# Mutating a minibinder against a Dabb family protein

The target is a Dabb family protein from Flavobacteriaceae.

Target sequence: MKVDSNNFEPTFVHNVYFWLKNPNSEDDKKVFKTSLRKFLDASKYANTNFIGVAPNATRDVVDGSFTFSLLVSFTSVENQQKYQDEEAHLTFIEESAHLWDKVVVYDSTTI

Starting binder: SHDSFRMVMIRNPDMSPEEERAALRRLRRLIRRFRRRYRRAARRARRSGSARDIRRARRYLRRLQMVEFGMFMFERFDFDVEVDD

This is the structural model for those sequences.
């Protein structure tokens, strides 16, 4: 299967891990997921994305303590900044940041 | 490694006014440090014109922007911010 060259050669990867205040609250998780998906679907720059959870039965070396993970990839760092500045991104923060306890961001560039 | 950047934000709504002022001072120093790094890298890239130097300047610009986002989260949502690079 042929892959769009712009979508499969990322130069910048933005990984975010979220710990919610109440990680066992189905209501809080639903609000978070719904808000995040809405933002990503509205974004002009987040077309390559993944929302995940820690898998069950992780090995000790694997940190599975987060509630949700997010990966977004970009063909340039400028596009990540445009993503960061989108009104939909601010809306996501306003709707969901009260649910967050801890957030860790790992940004990396291609070798 | 200069190819990666890590930022940690932890909610702390119970900071005393003095703790809050200390956190603000730390964030302001951090922003100034990253701004200087970016400006230095940008000048080098302008002088050399090399792709490597331009990529380095772009990475430092992004890191400055993330620390500035950390300041926004501190001010608006009571997150304390740490950065490792």
């Amino acid at each position: 299967m042929k892959v769009d060259s712009n979508n499969f050669e990322p130069t910048f990867v933005h990984n975010v891990y979220f710990w919610l205040k109440n990680p066992n609250s189905e209501d809080d998780k639903k609000v978070f997921k719904t808000s995040l998906r809405k933002f990503l679907d509205a974004s002009k720059y987040a077309n390559t994305n993944f929302i995940g959870v820690a898998p069950n039965a992780t090995r000790d070396v694997v940190d599975g303590s987060f509630t949700f993970s997010l990966l977004v990839s970009f063909t340039s760092v400028e596009n990540q900044q445009k993503y960061q500045d989108e009104e939909a991104h601010l809306t996501f923060i306003e709707e969901s940041a009260h649910l967050w306890d801890k957030v860790v961001v790992y940004d990396s560039t291609t070798i | 490694s200069h190819d990666s950047f890590r930022m940690v934000m932890i909610r702390n709504p119970d900071m005393s006014p003095e703790e809050e002022r200390a956190a603000l001072r730390r964030l302001r120093r951090l922003i100034r440090r990253f701004r200087r790094r970016y400006r230095r890298a940008a000048r080098r890239a302008r002088r050399s014109g090399s792709a490597r130097d331009i990529r380095r300047a772009r990475r430092y610009l992004r890191r400055l922007q993330m620390v500035e986002f950390g300041m926004f989260m501190f001010e608006r949502f009571d997150f304390d911010v740490e950065v490792d690079d």

All structures and outcomes here were computed, and none was measured by experiment.

## Step 1: D3Y, M7Y, R62N

Binder Asp3, in a loop, and Met7, in the first strand, made backbone hydrogen bonds with target Thr109 and Val105, respectively. Arg62, in the second helix, touched target Phe12 and hydrogen-bonded to Gln80.

The variant underperformed the starting design in silico. Tyr7 kept its pairing and Asn62 still bonded to Gln80, though it left Phe12. Tyr3 lost the Thr109 bond, so fraying at that end of the strand may have contributed.

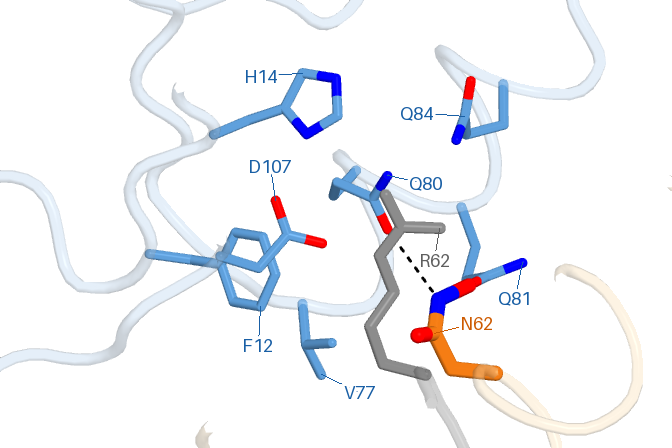
R62N near target Phe12, Gln80 and Gln81, with the old side chain gray, the new one orange and target residues blue. The close-ups each come from a single predicted structure, whose polar contacts are dashed; the text follows the consensus of the predictions, so the two can differ.

## Step 2: R11F, R58A, R62N

Binder Arg11, in the first strand, bonded to the backbones of target Ala97, Trp100 and Asp101 but sat near the like-charged Lys21. Helical Arg58 touched target Val77 and formed a salt bridge with Glu78, while Arg62 met Phe12 and Gln80.

This set outperformed the start and became the running best. Phe11 kept the Asp101 pairing and lay against Lys21, plausibly replacing repulsion with nonpolar contact. Ala58 gave up the salt bridge, Asn62 touched Phe12 and Val77 and bonded to Asp107, and binder Leu61 reached target Gln81. Shorter side chains may have let the helix settle, but no mutation was isolated.

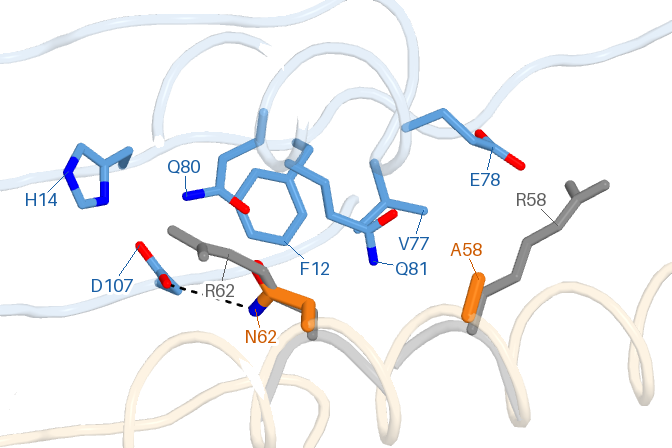
R62N and R58A beside target Phe12, Val77, Glu78 and Asp107.

## Step 3: F5R, F11K, F79M

Binder Phe5 paired with the backbone of target Asp107, Phe11 rested against Lys21 and Asp101, and Phe79, in the second strand, met Trp100.

The running best outperformed this variant. Backbone pairing survived, but Lys11 lost the Lys21 contact and Met79 only grazed Trp100. Restoring a positive charge near Lys21 and removing an aromatic partner for Trp100 were both plausible costs.

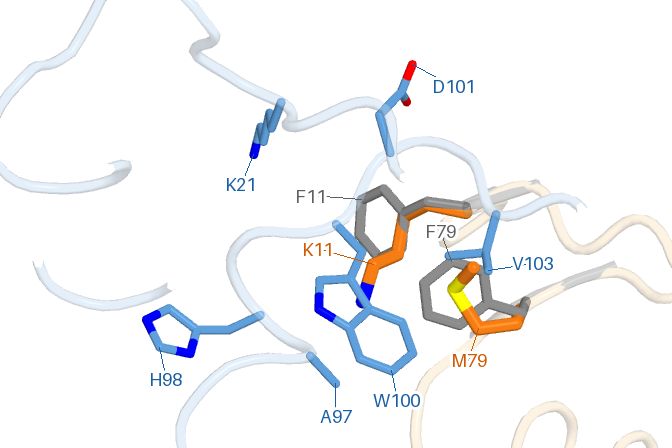
F11K and F79M near target Lys21, Trp100 and Asp101.

## Step 4: F11L, F69Y, F77W

Binder Phe11 contacted target Lys21 and Asp101. On the second helix, Phe69 covered target His89 and Ile93, and Phe77 covered Ile93 and Ala97.

These mutations underperformed in silico. All three positions kept their partners, and Trp77 added Glu94, although binder Phe72 lost target Leu90. The contacts did not clearly explain the decline.

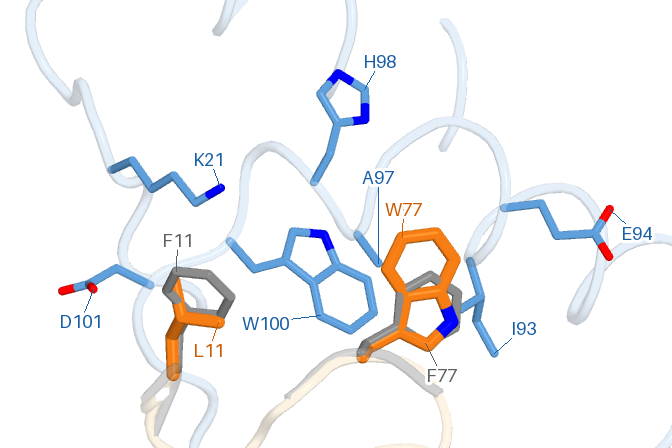
F77W and F11L with target Lys21, Ile93, Glu94 and Ala97.

## Step 5: V8W, Q65T, M66Y

Binder Val8, in the first strand, touched target Val104. On the helix, Gln65 reached target Gln81, Gln84 and Asp85, and Met66 lay against Val105.

The result underperformed the running best. Trp8 gained no partner and Thr65 kept only Gln81. Tyr66 added hydrogen bonds to target His14, Gln80 and Asp107, but binder Asn62 lost Phe12. The new bonds may not have repaid the cost of burying polar groups and rearranging neighbours.

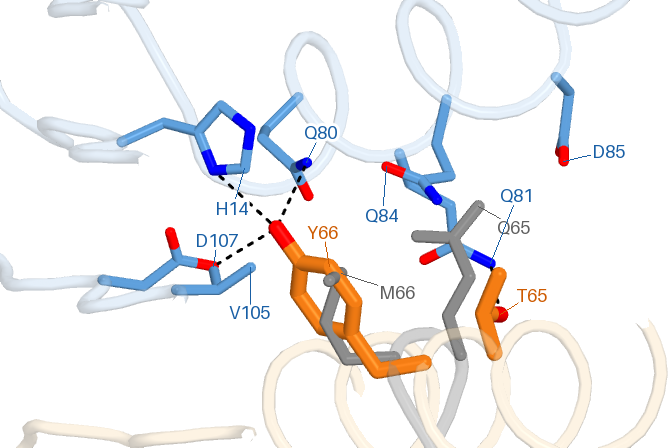
M66Y and Q65T among target His14, Gln80, Gln81 and Asp107.

## Step 6: M7W, I10T, F69L

In the binder strand, Met7 met target Val105 and Ile10 met Lys102. Helical Phe69 contacted target His89 and Ile93.

In silico, the trio underperformed. Trp7 preserved the Val105 contacts, whereas Thr10 and Leu69 scarcely reached the target. These smaller side chains probably left nonpolar surface uncovered.

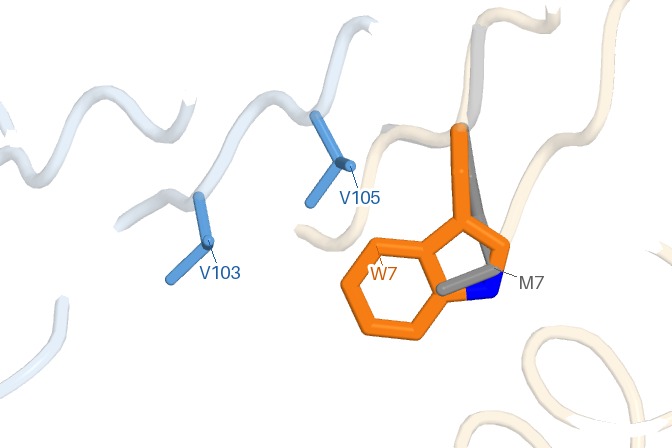
M7W beside target Val103 and Val105.

## Step 7: M9F, F69T, F79Y

Binder Met9 paired with and leaned against target Val103. Phe69 sat on target His89 and Ile93, and Phe79 on Trp100.

The variant underperformed by a wide margin. Phe9 added Val105 as binder Met7 lost its side-chain contact there, and Tyr79 bonded to the backbones of target Ala97 and Trp100. Thr69 lost both partners, making the missing ring a likely contributor.

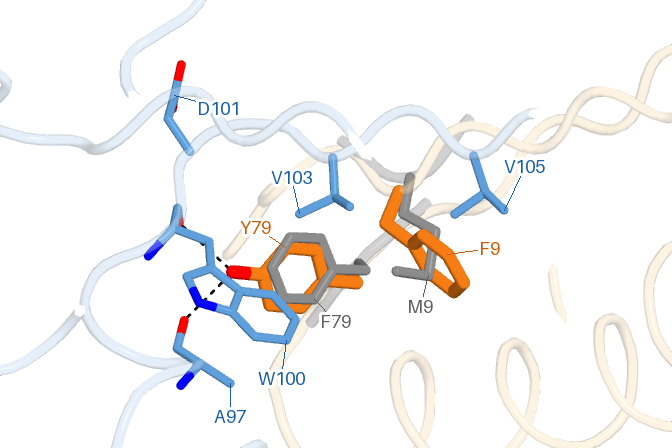
M9F and F79Y near target Ala97, Trp100, Val103 and Val105.

## Step 8: F11Y, F69K, F79K

These binder phenylalanines touched three target sites: Lys21 and Asp101 for Phe11, His89 and Ile93 for Phe69, and Trp100 for Phe79.

The running best far outperformed this combination, for which no reliable binding arrangement was predicted. The lysines probably suited the largely nonpolar surface around Ile93 and Trp100 poorly.

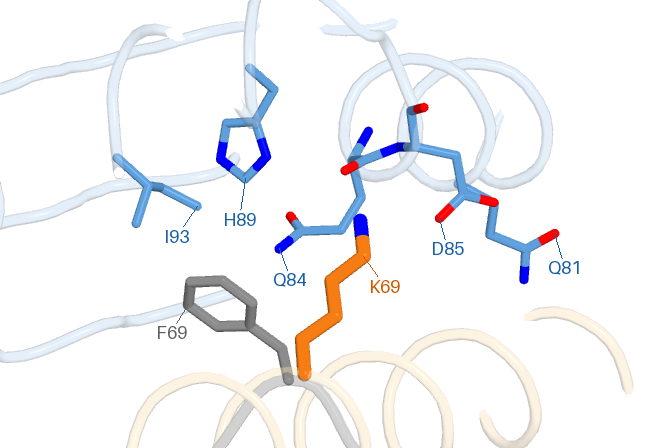
F69K overlaid on the earlier design's pose, near target His89 and Ile93.

## Step 9: D3N, E19Q, V83A

Binder Asp3 made a backbone hydrogen bond with target Thr109. Glu19, in the first helix, and Val83, in the second strand, had no lasting contact with the target.

Together they outperformed the running best and were carried forward. Asn3 bonded more extensively to Thr109, and binder Phe5 regained side-chain contact with target Asp107, while Met7 lost its own with Val105. Gln19 and Ala83 stayed off the interface. A neutral amide may have anchored the strand better, though the distant mutations could also have helped.

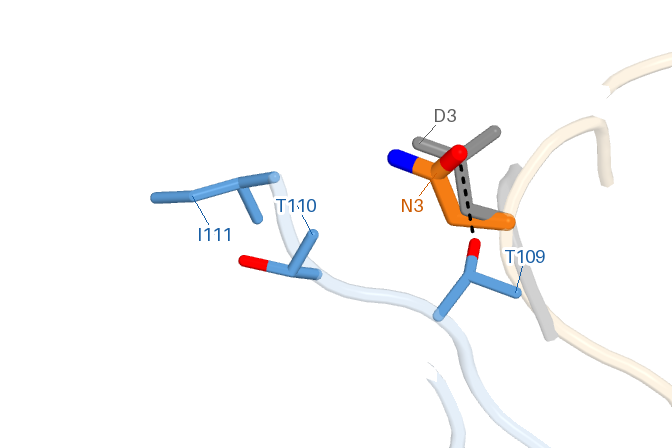
D3N beside target Thr109, Thr110 and Ile111.

## Step 10: F5W, A51R, Q65R

Binder Phe5 paired with and rested on target Asp107. In the second helix, Ala51 was off the interface and Gln65 touched target Gln81.

This design underperformed heavily, and the model could not place it with confidence. Tryptophan may have crowded the strand pairing, but there were no dependable contacts to check that against.

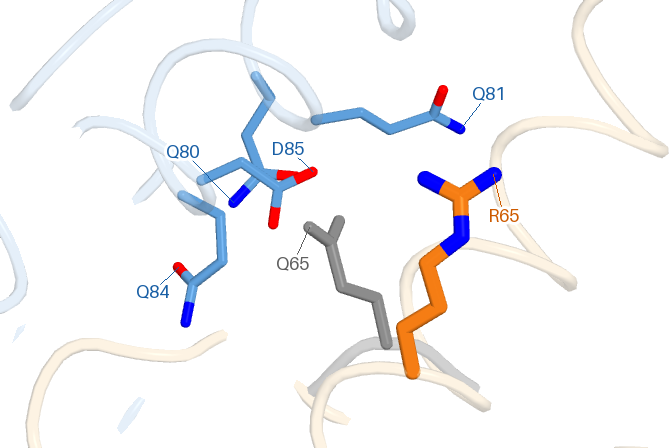
Q65R overlaid on the earlier design's pose, near target Gln81, Gln84 and Asp85.

## Step 11: A58S, F69Y, M73R

Along the binder helix, Ala58 met target Val77 and Gln81, Phe69 met His89 and Ile93, and Met73 spanned Ile93 and Trp100.

The set greatly underperformed in silico, leaving the complex uncertain. Tyr69 had kept its contacts in step 4, so suspicion fell more on Arg73, a charge introduced between hydrophobic target residues.

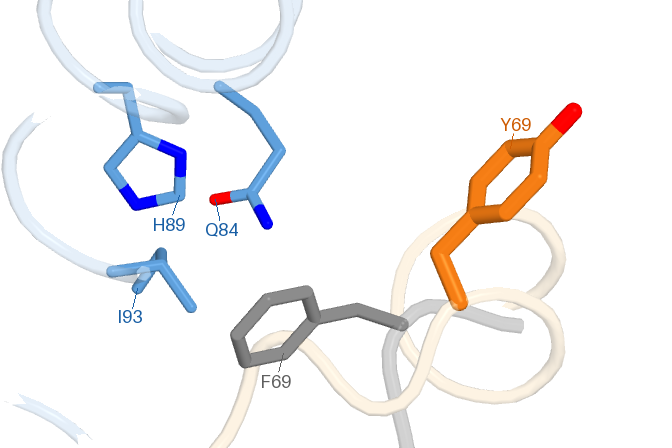
F69Y overlaid on the earlier design's pose, near target His89 and Ile93.

## Step 12: R6Y, A58R, L61H

Binder Arg6, in the first strand, lay against target Tyr106. Ala58 touched target Val77 and Gln81, and Leu61 also touched Gln81.

The variant fell far short of the running best in silico and docked differently. Tyr6 left the interface, Arg58 formed salt bridges with target Glu87 and Glu94, and His61 bonded to Asp85 and Glu87. Those contacts apparently could not replace the original fit. Arg58 had been compatible with the starting pose, so it was not an obvious sole cause.

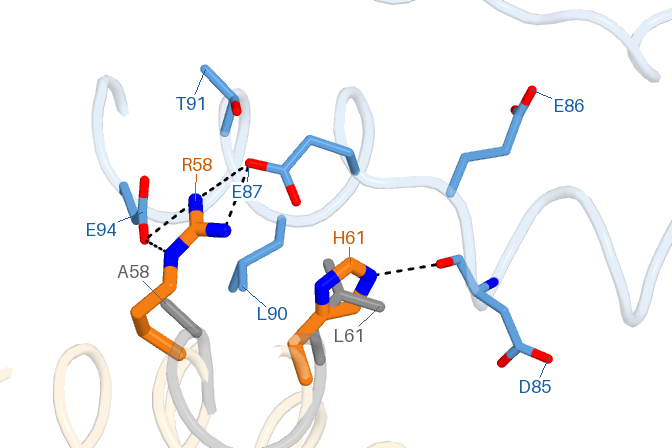
A58R and L61H, with the old binder overlaid on the new pose, near target Asp85, Glu87, Leu90 and Glu94.

## Step 13: L61N, Q65R, M71L

Binder Leu61 and Gln65 both touched target Gln81, while Met71, on the same helix, had no persistent target partner.

This variant performed about as well as the running best, which was retained. Arg65 formed a salt bridge with target Asp85, but Asn61 only brushed Gln81 and binder Asn62 lost Phe12. Leu71 stayed away from the target. Gains and losses may have cancelled, and Q65R alone seemed unlikely to explain step 10.

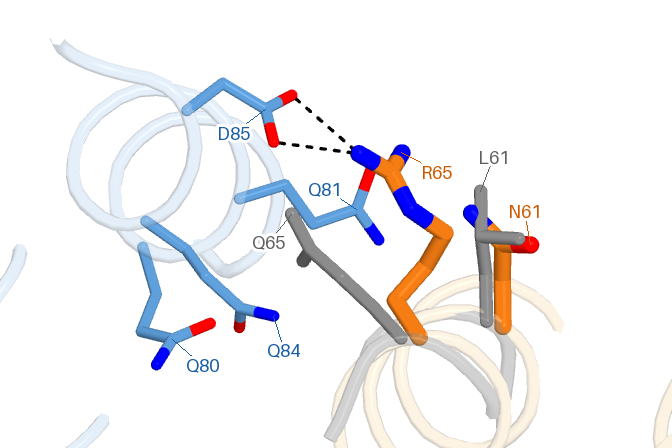
Q65R and L61N beside target Gln81 and Asp85.

## Step 14: F5N, V8M, I10E

In the binder's first strand, Phe5 contacted target Asp107, Val8 contacted Val104, and Ile10 contacted Lys102.

The mutations underperformed sharply, with no trustworthy complex predicted. All three replaced residues that favor strands, which may have weakened the edge that paired with the target.

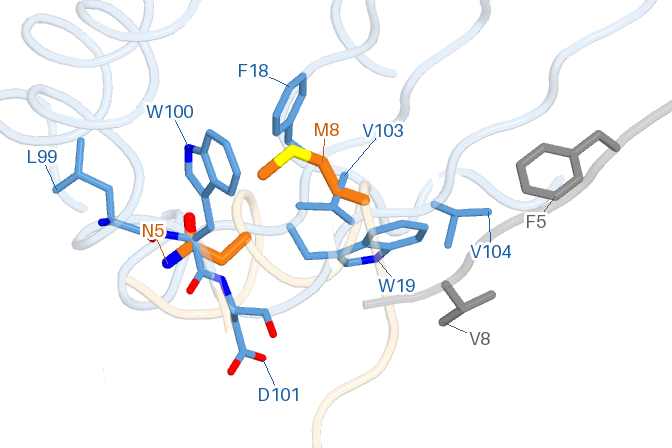
F5N and V8M overlaid on the earlier design's pose, with target Trp100, Val103 and Val104.

## Step 15: L61N, N62V, F69H

Binder Leu61 touched target Gln81. Asn62 nestled among target Phe12, Val77 and Gln81 and bonded to Gln80, while Phe69 covered His89 and Ile93.

Here the running best was far ahead in silico, and the variant's placement was unresolved. Asn61 had been tolerated in step 13, pointing toward Val62, whose side chain cannot hydrogen-bond, or the more polar His69.

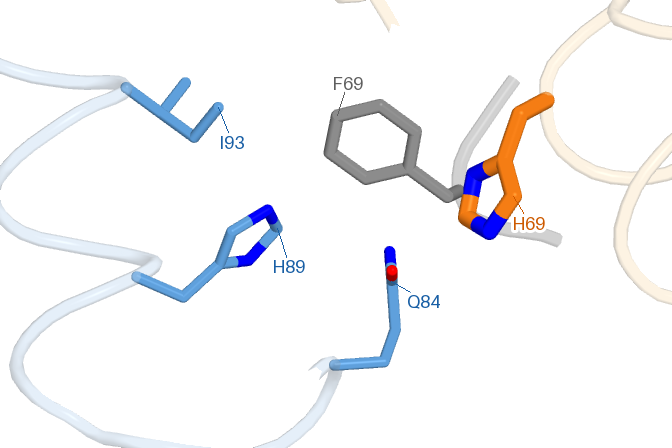
F69H overlaid on the earlier design's pose, near target Gln84, His89 and Ile93.

## Step 16: F5R, L61H, M66S

Binder Phe5 met target Asp107, Leu61 met Gln81, and Met66 lay against His14 and Val105.

The variant underperformed badly and yielded no convincing docked model. Arg5 had preserved pairing in step 3, so likelier causes were a gap left by the small Ser66, or His61, also present when the binder shifted in step 12.

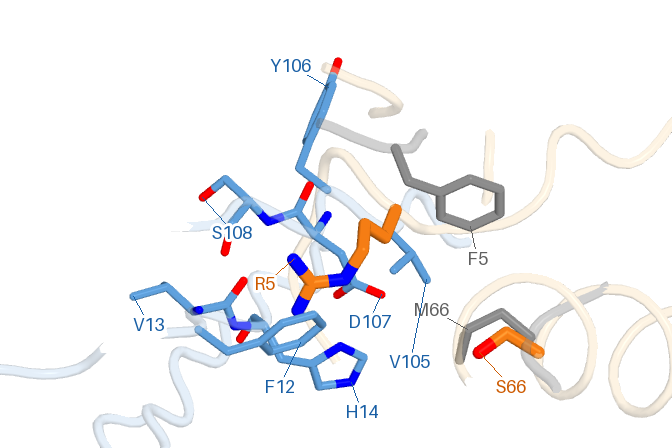
M66S and F5R overlaid on the earlier design's pose, near target His14, Val105 and Asp107.

## The overall best design

The best design came from step 9 and carried D3N, R11F, E19Q, R58A, R62N and V83A. It far outperformed the start in silico, with a confidently predicted interface.

Final binder: SHNSFRMVMIFNPDMSPEQERAALRRLRRLIRRFRRRYRRAARRARRSGSARDIRRAARYLNRLQMVEFGMFMFERFDFDVEADD

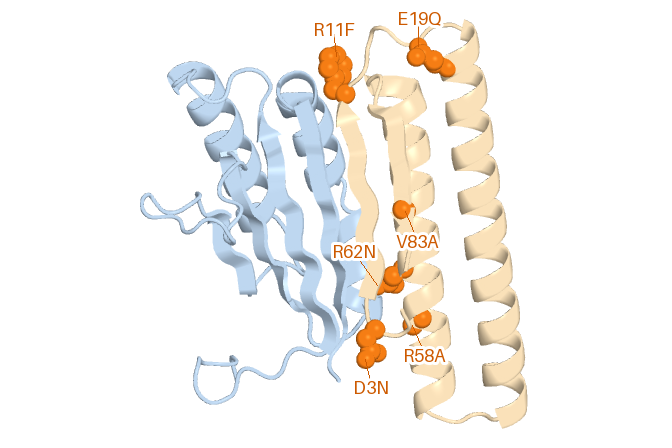
The whole final complex, with the target pale blue, the binder pale orange and side chains that differ from the start as orange spheres.

## What this target wants from a binder

The predictions favored backbone pairing from binder positions 3, 5, 7, 9 and 11 to target Thr109, Asp107, Val105, Val103 and Asp101. The preferred strand had Asn3, mostly hydrophobic side chains such as Phe5, Val8 and Ile10, and Phe11 instead of a positive charge near target Lys21.

They also favored a hydrophobic patch of binder Phe69, Met73, Phe77 and Phe79 over target His89, Ile93, Ala97 and Trp100, with Met66 against His14 and Val105. Every variant that replaced Phe69 underperformed. Near target Val77, Gln80 and Gln81, compact Ala58 and polar Asn62 fared well, while positions 61 and 65 allowed some variation.

The predictions argued against charging or shrinking the hydrophobic patch, weakening the strand, or trading snug contacts for extra hydrogen bonds. Because mutations always came in groups, each single-position preference remains an inference.